# A nanobody against an HTH TetR-type domain-containing protein

The target was an HTH TetR-type domain-containing protein from Actinomycetota, possibly a single domain of it.

Target sequence: MYVRTKPSPSGGGGSPSPRRSTQAERRARTRNALLESAARGLSRYGYSNLVLEQVAREAGYTRGALYHQFKDKQELALAALQWVLDTWEQEVGRQVEQESDPVAALLTLARAHTVFCRRDIARVAMALRLEFSGQDHPIAHEVEKGYQALTDTCAGFVEAGREAGSIPDGPAARDVALAYVGAVEGTSIALAGHVAQDAALVAAAAAGALGLDPCVTHPSHAAAPKETHS

Starting nanobody, numbered sequentially: EVQLVESGGGVVQPGGSLRLSCAASGFTVNDSMMSWVRQAPGKGPEWVSWIFANSDQTFYADSVKGRFTISRDNSKNTLYLQMNSLRPEDTALYYCATDFRIFGEFRSSSQGTLVTVSS

Here is the predicted structure of the unmutated complex.
């Protein structure tokens, strides 16, 4: 093992630096497993009913391993929220960033979010929002930051679509974005994993909130104005 | 590994111009939505402009519309922000971002370049 013998095996494992440690990789793998288990628990039972020993057991680890990583339920829940948001960025955000116009970005977001919502980890933000609504609490603040960021981004896409002529003028872009987010979240909760056309129907609801013809979201030969001529 | 290196910041008088550059490596600038973000002293980050993937379609914050222009040069894998008619309120740390990110704070793999607009 030529490469493995060069980093000096003195002390049996390479450098004390966390950057290059296999111990750091094991800790990250354990942390991710615990966070995914916590996300499933939060999605299913909510914060008040989350049992830390059950989270550890379902992840395949001990209670001690969990407390080594997280001091309490609040720290675990905040970390699980961030883990779910990062997962959403990888599964939804990366699809959106490939789109070449704001309508495509918004409709891709609606469809991909619906697919994400089929997962048993997808309801963390919604569950926490409902449980902590109206409370001055760190969890409530982090959840509302997420919804505000989503609304602000979608408002930017609405404004870009209006400047490009692809989204009609109308109410303030932020109000349209609030309606769009509400439509996507509400219809995703109702439909994801429950009907065959779930993503297409959520995209149609999103199109309606944007003032677009719902048929523009269908993959068939729908009469999209930009595609017919020119 | 993705790297973004900004340059072009400095001190300029009101009404002046600057061009910021963001040289990218580890990915193709045209294949991803790219953005400019600024953070004024004591304030949170503010999205300034972005450009869509594989497209000339752009977006600008109202505060910079008509004065700033985002662009990219695919042959140099570089993003630009041309800033004209600069005002004191444009004073901020400017940085570029490669990934679309909705949740949490703006993500950047760059340190930022300071623009100061003062008499």
């Amino acid at each position: 093992m030529y490469v493995r013998t060069k980093p000096s095996p003195s002390g049996g494992g390479g450098s004390p630096s966390p950057r290059r440690s296999t111990q750091a990789e094991r800790r990250a793998r354990t942390r991710n497993a615990l966070l995914e288990s916590a996300a499933r628990g939060l999605s299913r039972y909510g914060y008040s009913n989350l049992v830390l020993e059950q989270v550890a057991r379902e992840a395949g680890y001990t209670r001690g391993a969990l407390y080594h990583q997280f001091k309490d339920k609040q720290e675990l829940a905040l970390a699980a929220l961030q883990w779910v948001l990062d997962t959403w960025e990888q599964e939804v955000g990366r699809q959106v960033e490939q789109e070449s116009d704001p309508v495509a970005a918004l409709l891709t977001l609606a469809r991909a979010h619906t697919v994400f919502c089929r997962r048993d980890i997808a309801r963390v933000a919604m569950a926490l929002r409902l449980e902590f609504s109206g409370q001055d609490h760190p969890i409530a603040h982090e959840v509302e930051k997420g919804y505000q960021a989503l609304t602000d981004t979608c408002a930017g896409f609405v404004e870009a679509g209006r400047e490009a002529g692809s989204i009609p003028d109308g109410p303030a872009a932020r109000d349209v974005a609030l309606a769009y987010v509400g439509a996507v979240e509400g219809t995703s909760i109702a439909l994801a994993g429950h009907v065959a056309q779930d993503a297409a129907l959520v995209a149609a609801a999103a199109a309606g909130a944007l003032g677009l013809d719902p048929c523009v979201t269908h993959p068939s030969h729908a009469a999209a104005p930009k595609e017919t001529h020119s | 590994e993705v790297q973004l290196v900004e340059s072009g910041g400095g001190v300029v008088q009101p009404g002046g111009s600057l061009r910021l550059s963001c040289a990218a490596s580890g990915f193709t600038v045209n294949d991803s939505m790219m953005s400019w973000v600024r953070q004024a002293p004591g304030k949170g980050p503010e999205w300034v402009s972005w450009i869509f993937a594989n497209s000339d379609q752009t977006f600008y914050a109202d505060s910079v519309k008509g004065r700033f222009t985002i662009s990219r040069d695919n042959s140099k894998n570089t993003l630009y922000l041309q800033m004209n008619s600069l005002r004191p309120e444009d004073t901020a740390l400017y940085y570029c971002a490669t990934d679309f990110r909705i949740f949490g704070e703006f993500r950047s793999s760059s340190q930022g370049t300071l623009v100061t607009v003062s008499s």

Nothing was measured in a laboratory: every structure was computed, and every effect was judged from the predicted interface.

## Round 1: F52M

Introducing F52M into the binder lowered its predicted affinity, and the starting design remained the parent. F52, in the binder's CDR2 loop, had rested against target loop residues S100, D101 and P102 and helix residue F157. Methionine kept all of these except P102, which suggested that the flexible chain covered this surface less fully than the ring.

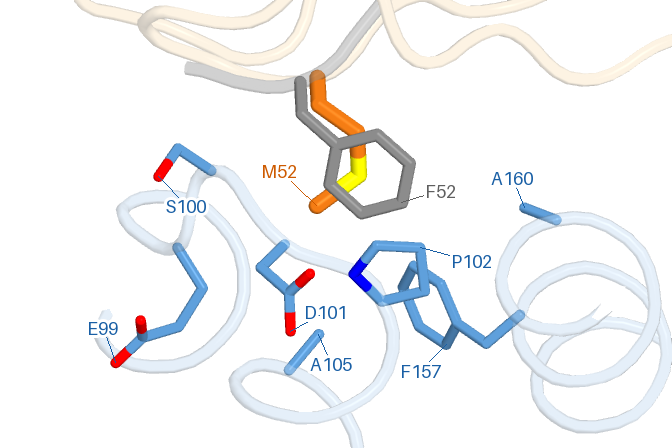
F52M beside target residues S100, D101, P102 and F157, with the old side chain gray, the new one orange and the target's residues blue. Here and below, any dashes link polar atoms that lie close in one sampled model; a bond that most other predictions lack is treated as absent in the text.

## Round 2: R101D

The binder with R101D was expected to bind far less avidly than the parent, and was set aside. R101, in CDR3, had formed a salt bridge with target D86 and leaned on target E89. The variant could not be placed reliably on the target. A likely cause was charge reversal, which removed the bridge and would have brought a carboxylate toward an acidic helix face.

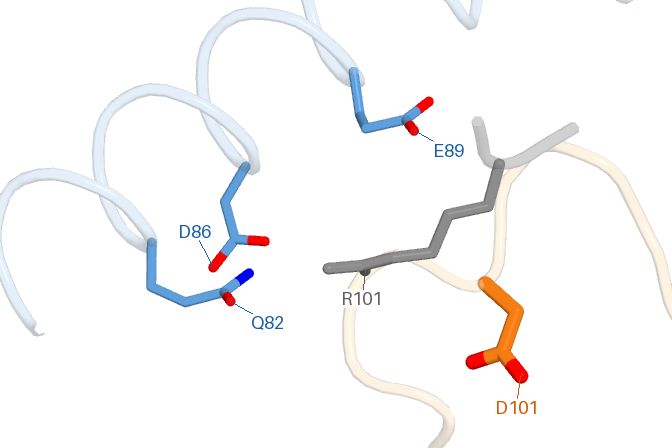
R101D laid onto the parent's pose, near target residues Q82, D86 and E89.

## Round 3: F52M/Q57S

With F52M/Q57S, both in CDR2, the binder was predicted to bind more avidly, and it became the parent. M52 now touched target E99, S100, D101, P102 and F157, while S57 kept glutamine's contact with target P102 but gave up D101. Elsewhere, binder F59 gained target F157, whereas binder W50 lost G156, A53 lost Q98, and M33 lost its backbone hydrogen bond to target E97.

Since F52M alone had been unfavorable, Q57S evidently helped in the presence of methionine, perhaps by leaving it room to settle. Q57S was not tried alone.

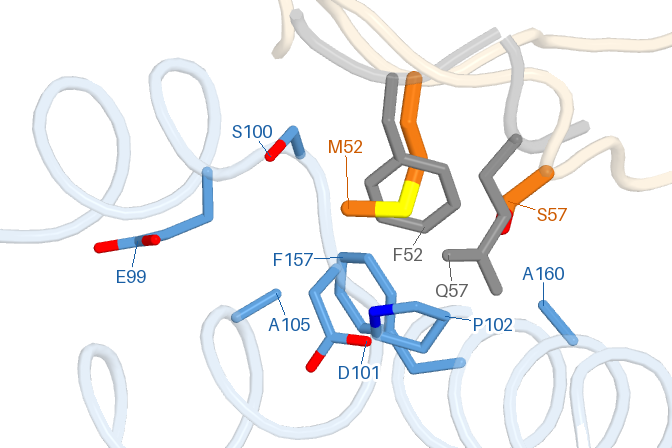
F52M/Q57S beside target residues E99 to P102 and F157.

## Round 4: A53R

A53R, when placed in the parent, seemed favorable to modelled binding and was carried forward. Alanine at this CDR2 position had only grazed target E99 and S100. Arginine lay against target Q98 and hydrogen-bonded to its backbone, while its own backbone bonded to target S100. A long hydrogen-bond donor plausibly suited the end of this target helix, where backbone carbonyls tend to be available.

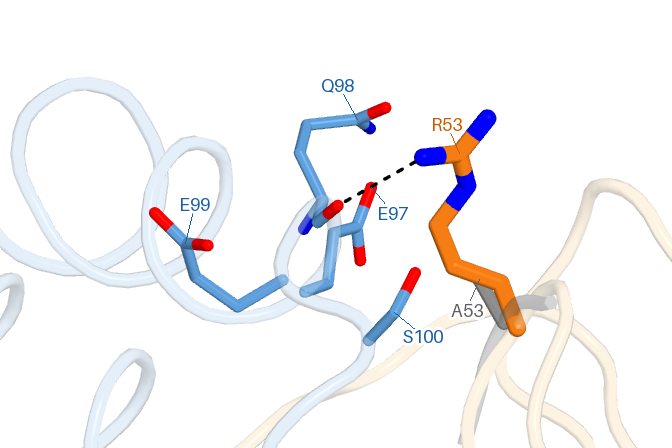
A53R beside target residues E97, Q98, E99 and S100.

## Round 5: M52N

What M52N did, basically, was sharply reduce predicted binding, so methionine stayed. M52 had spanned the target's E99 to P102 loop and F157, but the asparagine variant had no dependable bound arrangement. A short, polar amide was probably a poor partner for the nonpolar rings of proline and phenylalanine.

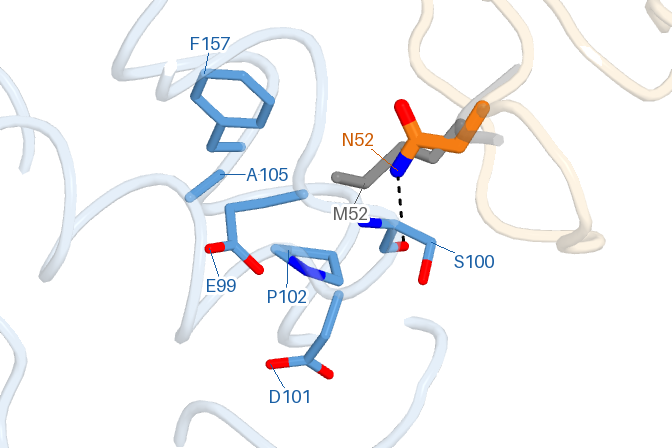
M52N near target residues E99 to P102, A105 and F157.

## Round 6: M52R

The computed interaction made by the M52R variant lost much of its strength against the parent, which was retained. Again, no trustworthy pose emerged. Arginine had the length that asparagine lacked, and target E99 and D101 were acidic, yet these did not suffice. Together, the two replacements suggested that binder position 52 needed hydrophobic character.

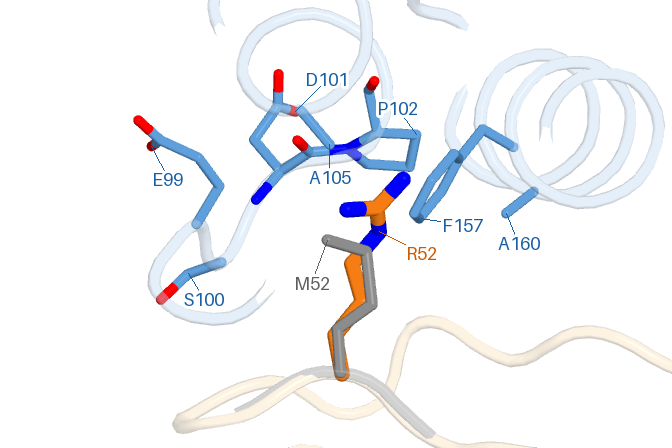
M52R laid onto the parent's pose, near target residues E99, D101, P102 and F157.

## Round 7: I102F

Introducing I102F lowered the binder's predicted affinity, and isoleucine was kept. I102, in CDR3, had nestled among target W88, A149, L150 and T153, with a backbone hydrogen bond to target E89. Phenylalanine retained all but A149 and also pressed on target E89, G93, V96 and L109.

Meanwhile, binder F100 lost target V96, and binder D99 came near the similarly charged target E97. The larger ring may have gained its reach at the expense of the surrounding loop.

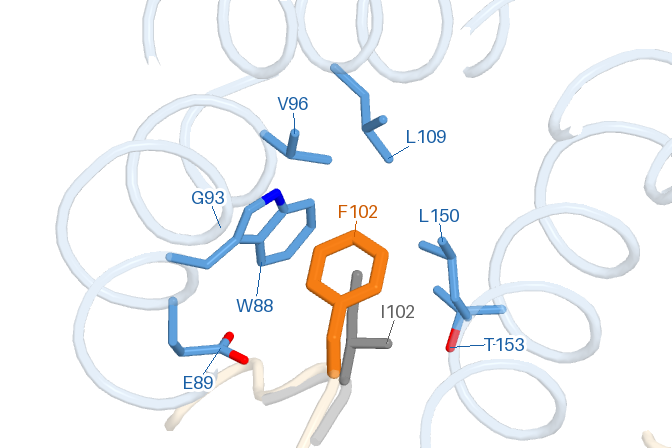
I102F among target residues W88, E89, G93, V96, L109, L150 and T153.

## Round 8: R53T

The binder with R53T was expected to bind less avidly than the parent, so arginine remained. Threonine merely brushed target E97, E99 and S100, without arginine's packing on Q98 or its hydrogen bonds to Q98 and S100. Like alanine, it was apparently too short to engage the end of the target helix.

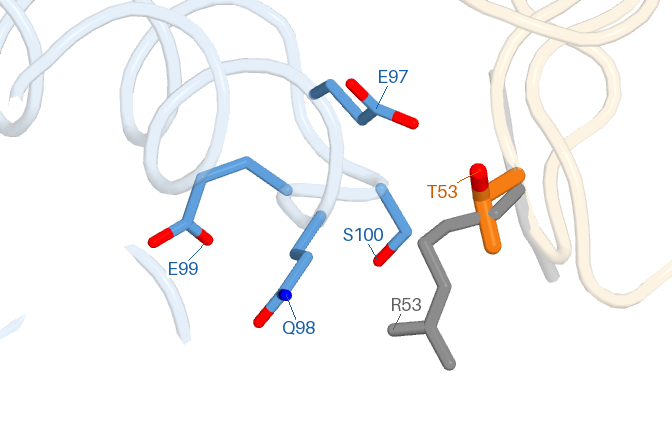
R53T beside target residues E97 to S100.

## Round 9: M33F

With M33F, the binder was modelled as binding more avidly, and this variant became the parent. M33, in CDR1, had lain against target F157. Phenylalanine made only glancing contact with target E97, and binder R101 ceased to rest on target E89. These contacts did not explain the improvement.

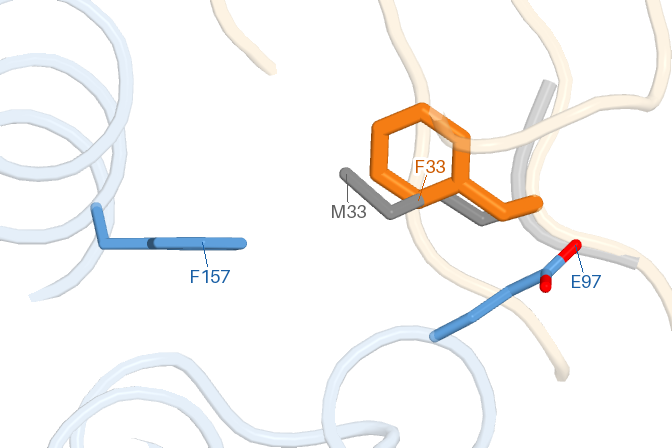
M33F near target residues E97 and F157.

## Round 10: W50Y/M52V

W50Y/M52V, when placed in the parent, appeared highly unfavorable to predicted binding, and neither replacement was kept. W50, at the edge of CDR2, had covered target G156 and F157, whereas tyrosine found no lasting contact. V52 reached only target S100. The binder shifted, its R53 lost the hydrogen bonds to target Q98 and S100, and its S57 left target P102.

Shrinking two neighboring side chains probably undermined the packing around target F157, although their separate shares could not be assigned.

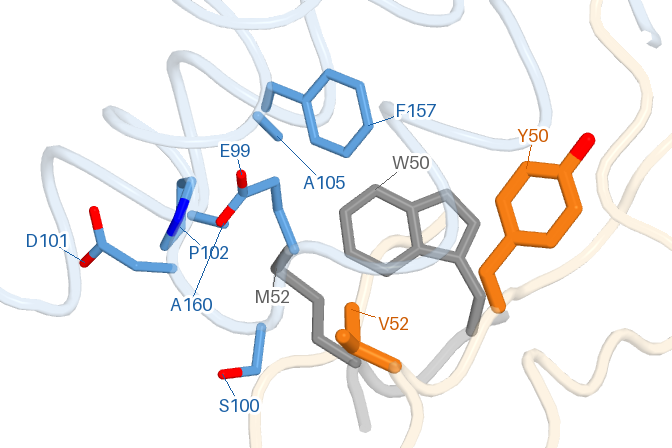
W50Y/M52V near target residues S100, P102, F157 and A160.

## Round 11: F59P

What F59P did was reduce computed binding, and the parent stood. F59, on the strand following CDR2, had touched target G156. Proline touched both G156 and target A160, but the binder moved on the target. Proline restricts the backbone and lacks an amide hydrogen, so it may have distorted the strand.

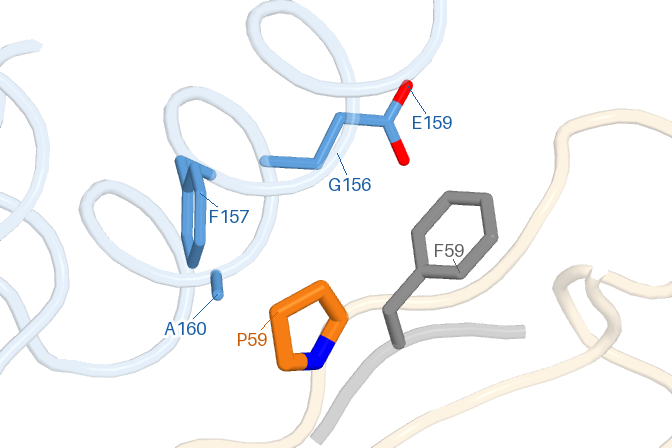
F59P beside target residues G156, F157, E159 and A160.

## Round 12: F103P

The predicted interaction made by the F103P variant was far weaker than the parent's, and the replacement was dropped. F103, in CDR3, had fitted among target L85, W88, E89, G146 and L150, with its backbone hydrogen-bonded to E89. The variant's placement was uncertain. Proline removed both the aromatic ring and the backbone donor, and either loss could have mattered.

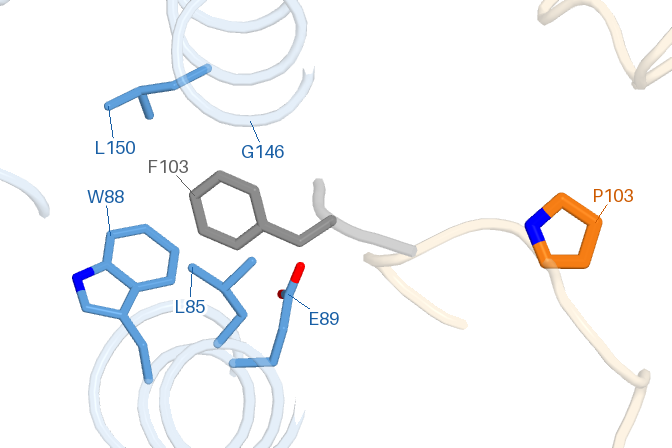
F103P laid onto the parent's pose, among target residues L85, W88, E89, G146 and L150.

## Round 13: T98K/I102K

Introducing T98K/I102K greatly lowered predicted affinity, leaving the parent unchanged. T98, at the base of CDR3, had skimmed target E97, while K98 had no consistent partner. K102 preserved the backbone bond to target E89 and contact with T153, but lost target W88, A149 and L150. The pose changed, and binder F33 settled against target E97.

A charge in isoleucine's largely hydrophobic site was a plausible cause, but neither replacement was tested separately.

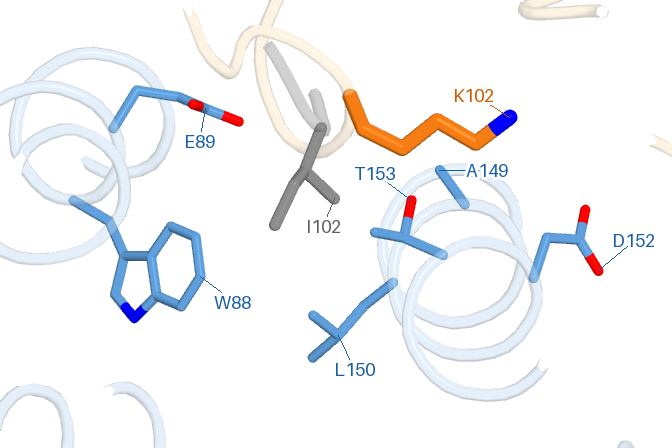
I102K near target residues W88, E89, A149, L150 and T153.

## Round 14: N54K

The binder with N54K was expected to bind about as avidly as the parent, which was retained. Both side chains at this CDR2 position scarcely met target S100, which probably explained why the added length and charge mattered little.

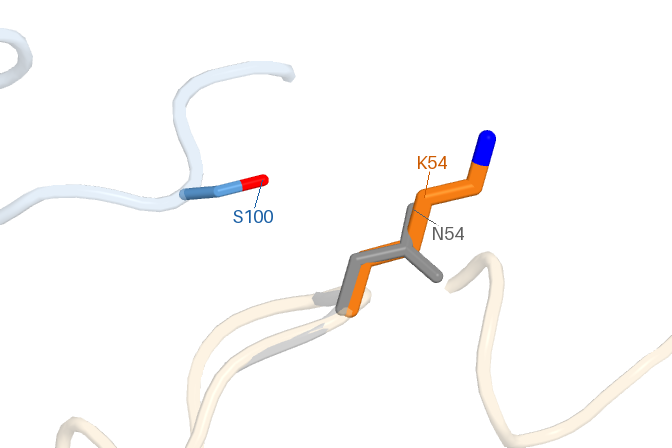
N54K beside target residue S100.

## The resulting design

The best design was the M33F/F52M/A53R/Q57S variant, which was predicted to bind far better than the start and had a confidently modelled interface.

Final sequence: EVQLVESGGGVVQPGGSLRLSCAASGFTVNDSFMSWVRQAPGKGPEWVSWIMRNSDSTFYADSVKGRFTISRDNSKNTLYLQMNSLRPEDTALYYCATDFRIFGEFRSSSQGTLVTVSS

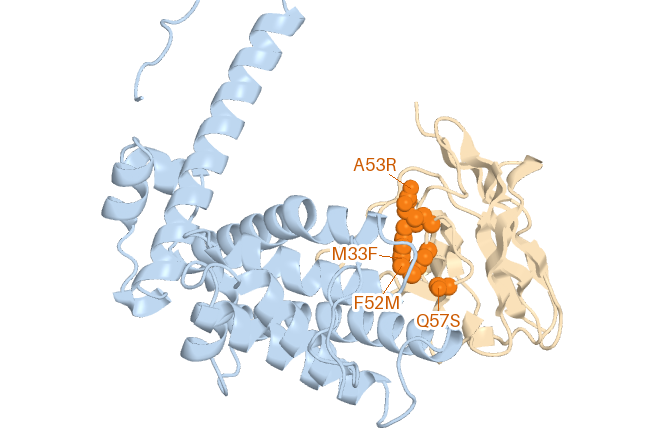
The whole final complex, with the target pale blue, the binder pale orange and the side chains that differ from the start as orange spheres.

## What the predictions favored

The predictions favored hydrophobic cover over two regions of the target. In CDR3, binder I102 and F103 occupied the helical surface around target W88 and L150, with backbone hydrogen bonds to target E89. Binder W50, M52 and F100 gathered around target F157, although F100 was never varied. Position 52 did best with a sizable nonpolar side chain, particularly methionine accompanied by a small serine at 57.

Around these regions, the binder fared better with arginine at 53, where it reached the backbone of target Q98, and with phenylalanine at 33, for unclear reasons. Arginine was much preferred to aspartate at 101, although its salt bridge was absent from the final model. Position 54 tolerated lysine.

The predictions argued against polar or charged residues at binder position 52, short ones at 53, an acid at 101, a bulkier ring at 102 and proline at 59 or 103. They also disfavored shrinking 50 and 52 together, or placing lysines at both 98 and 102.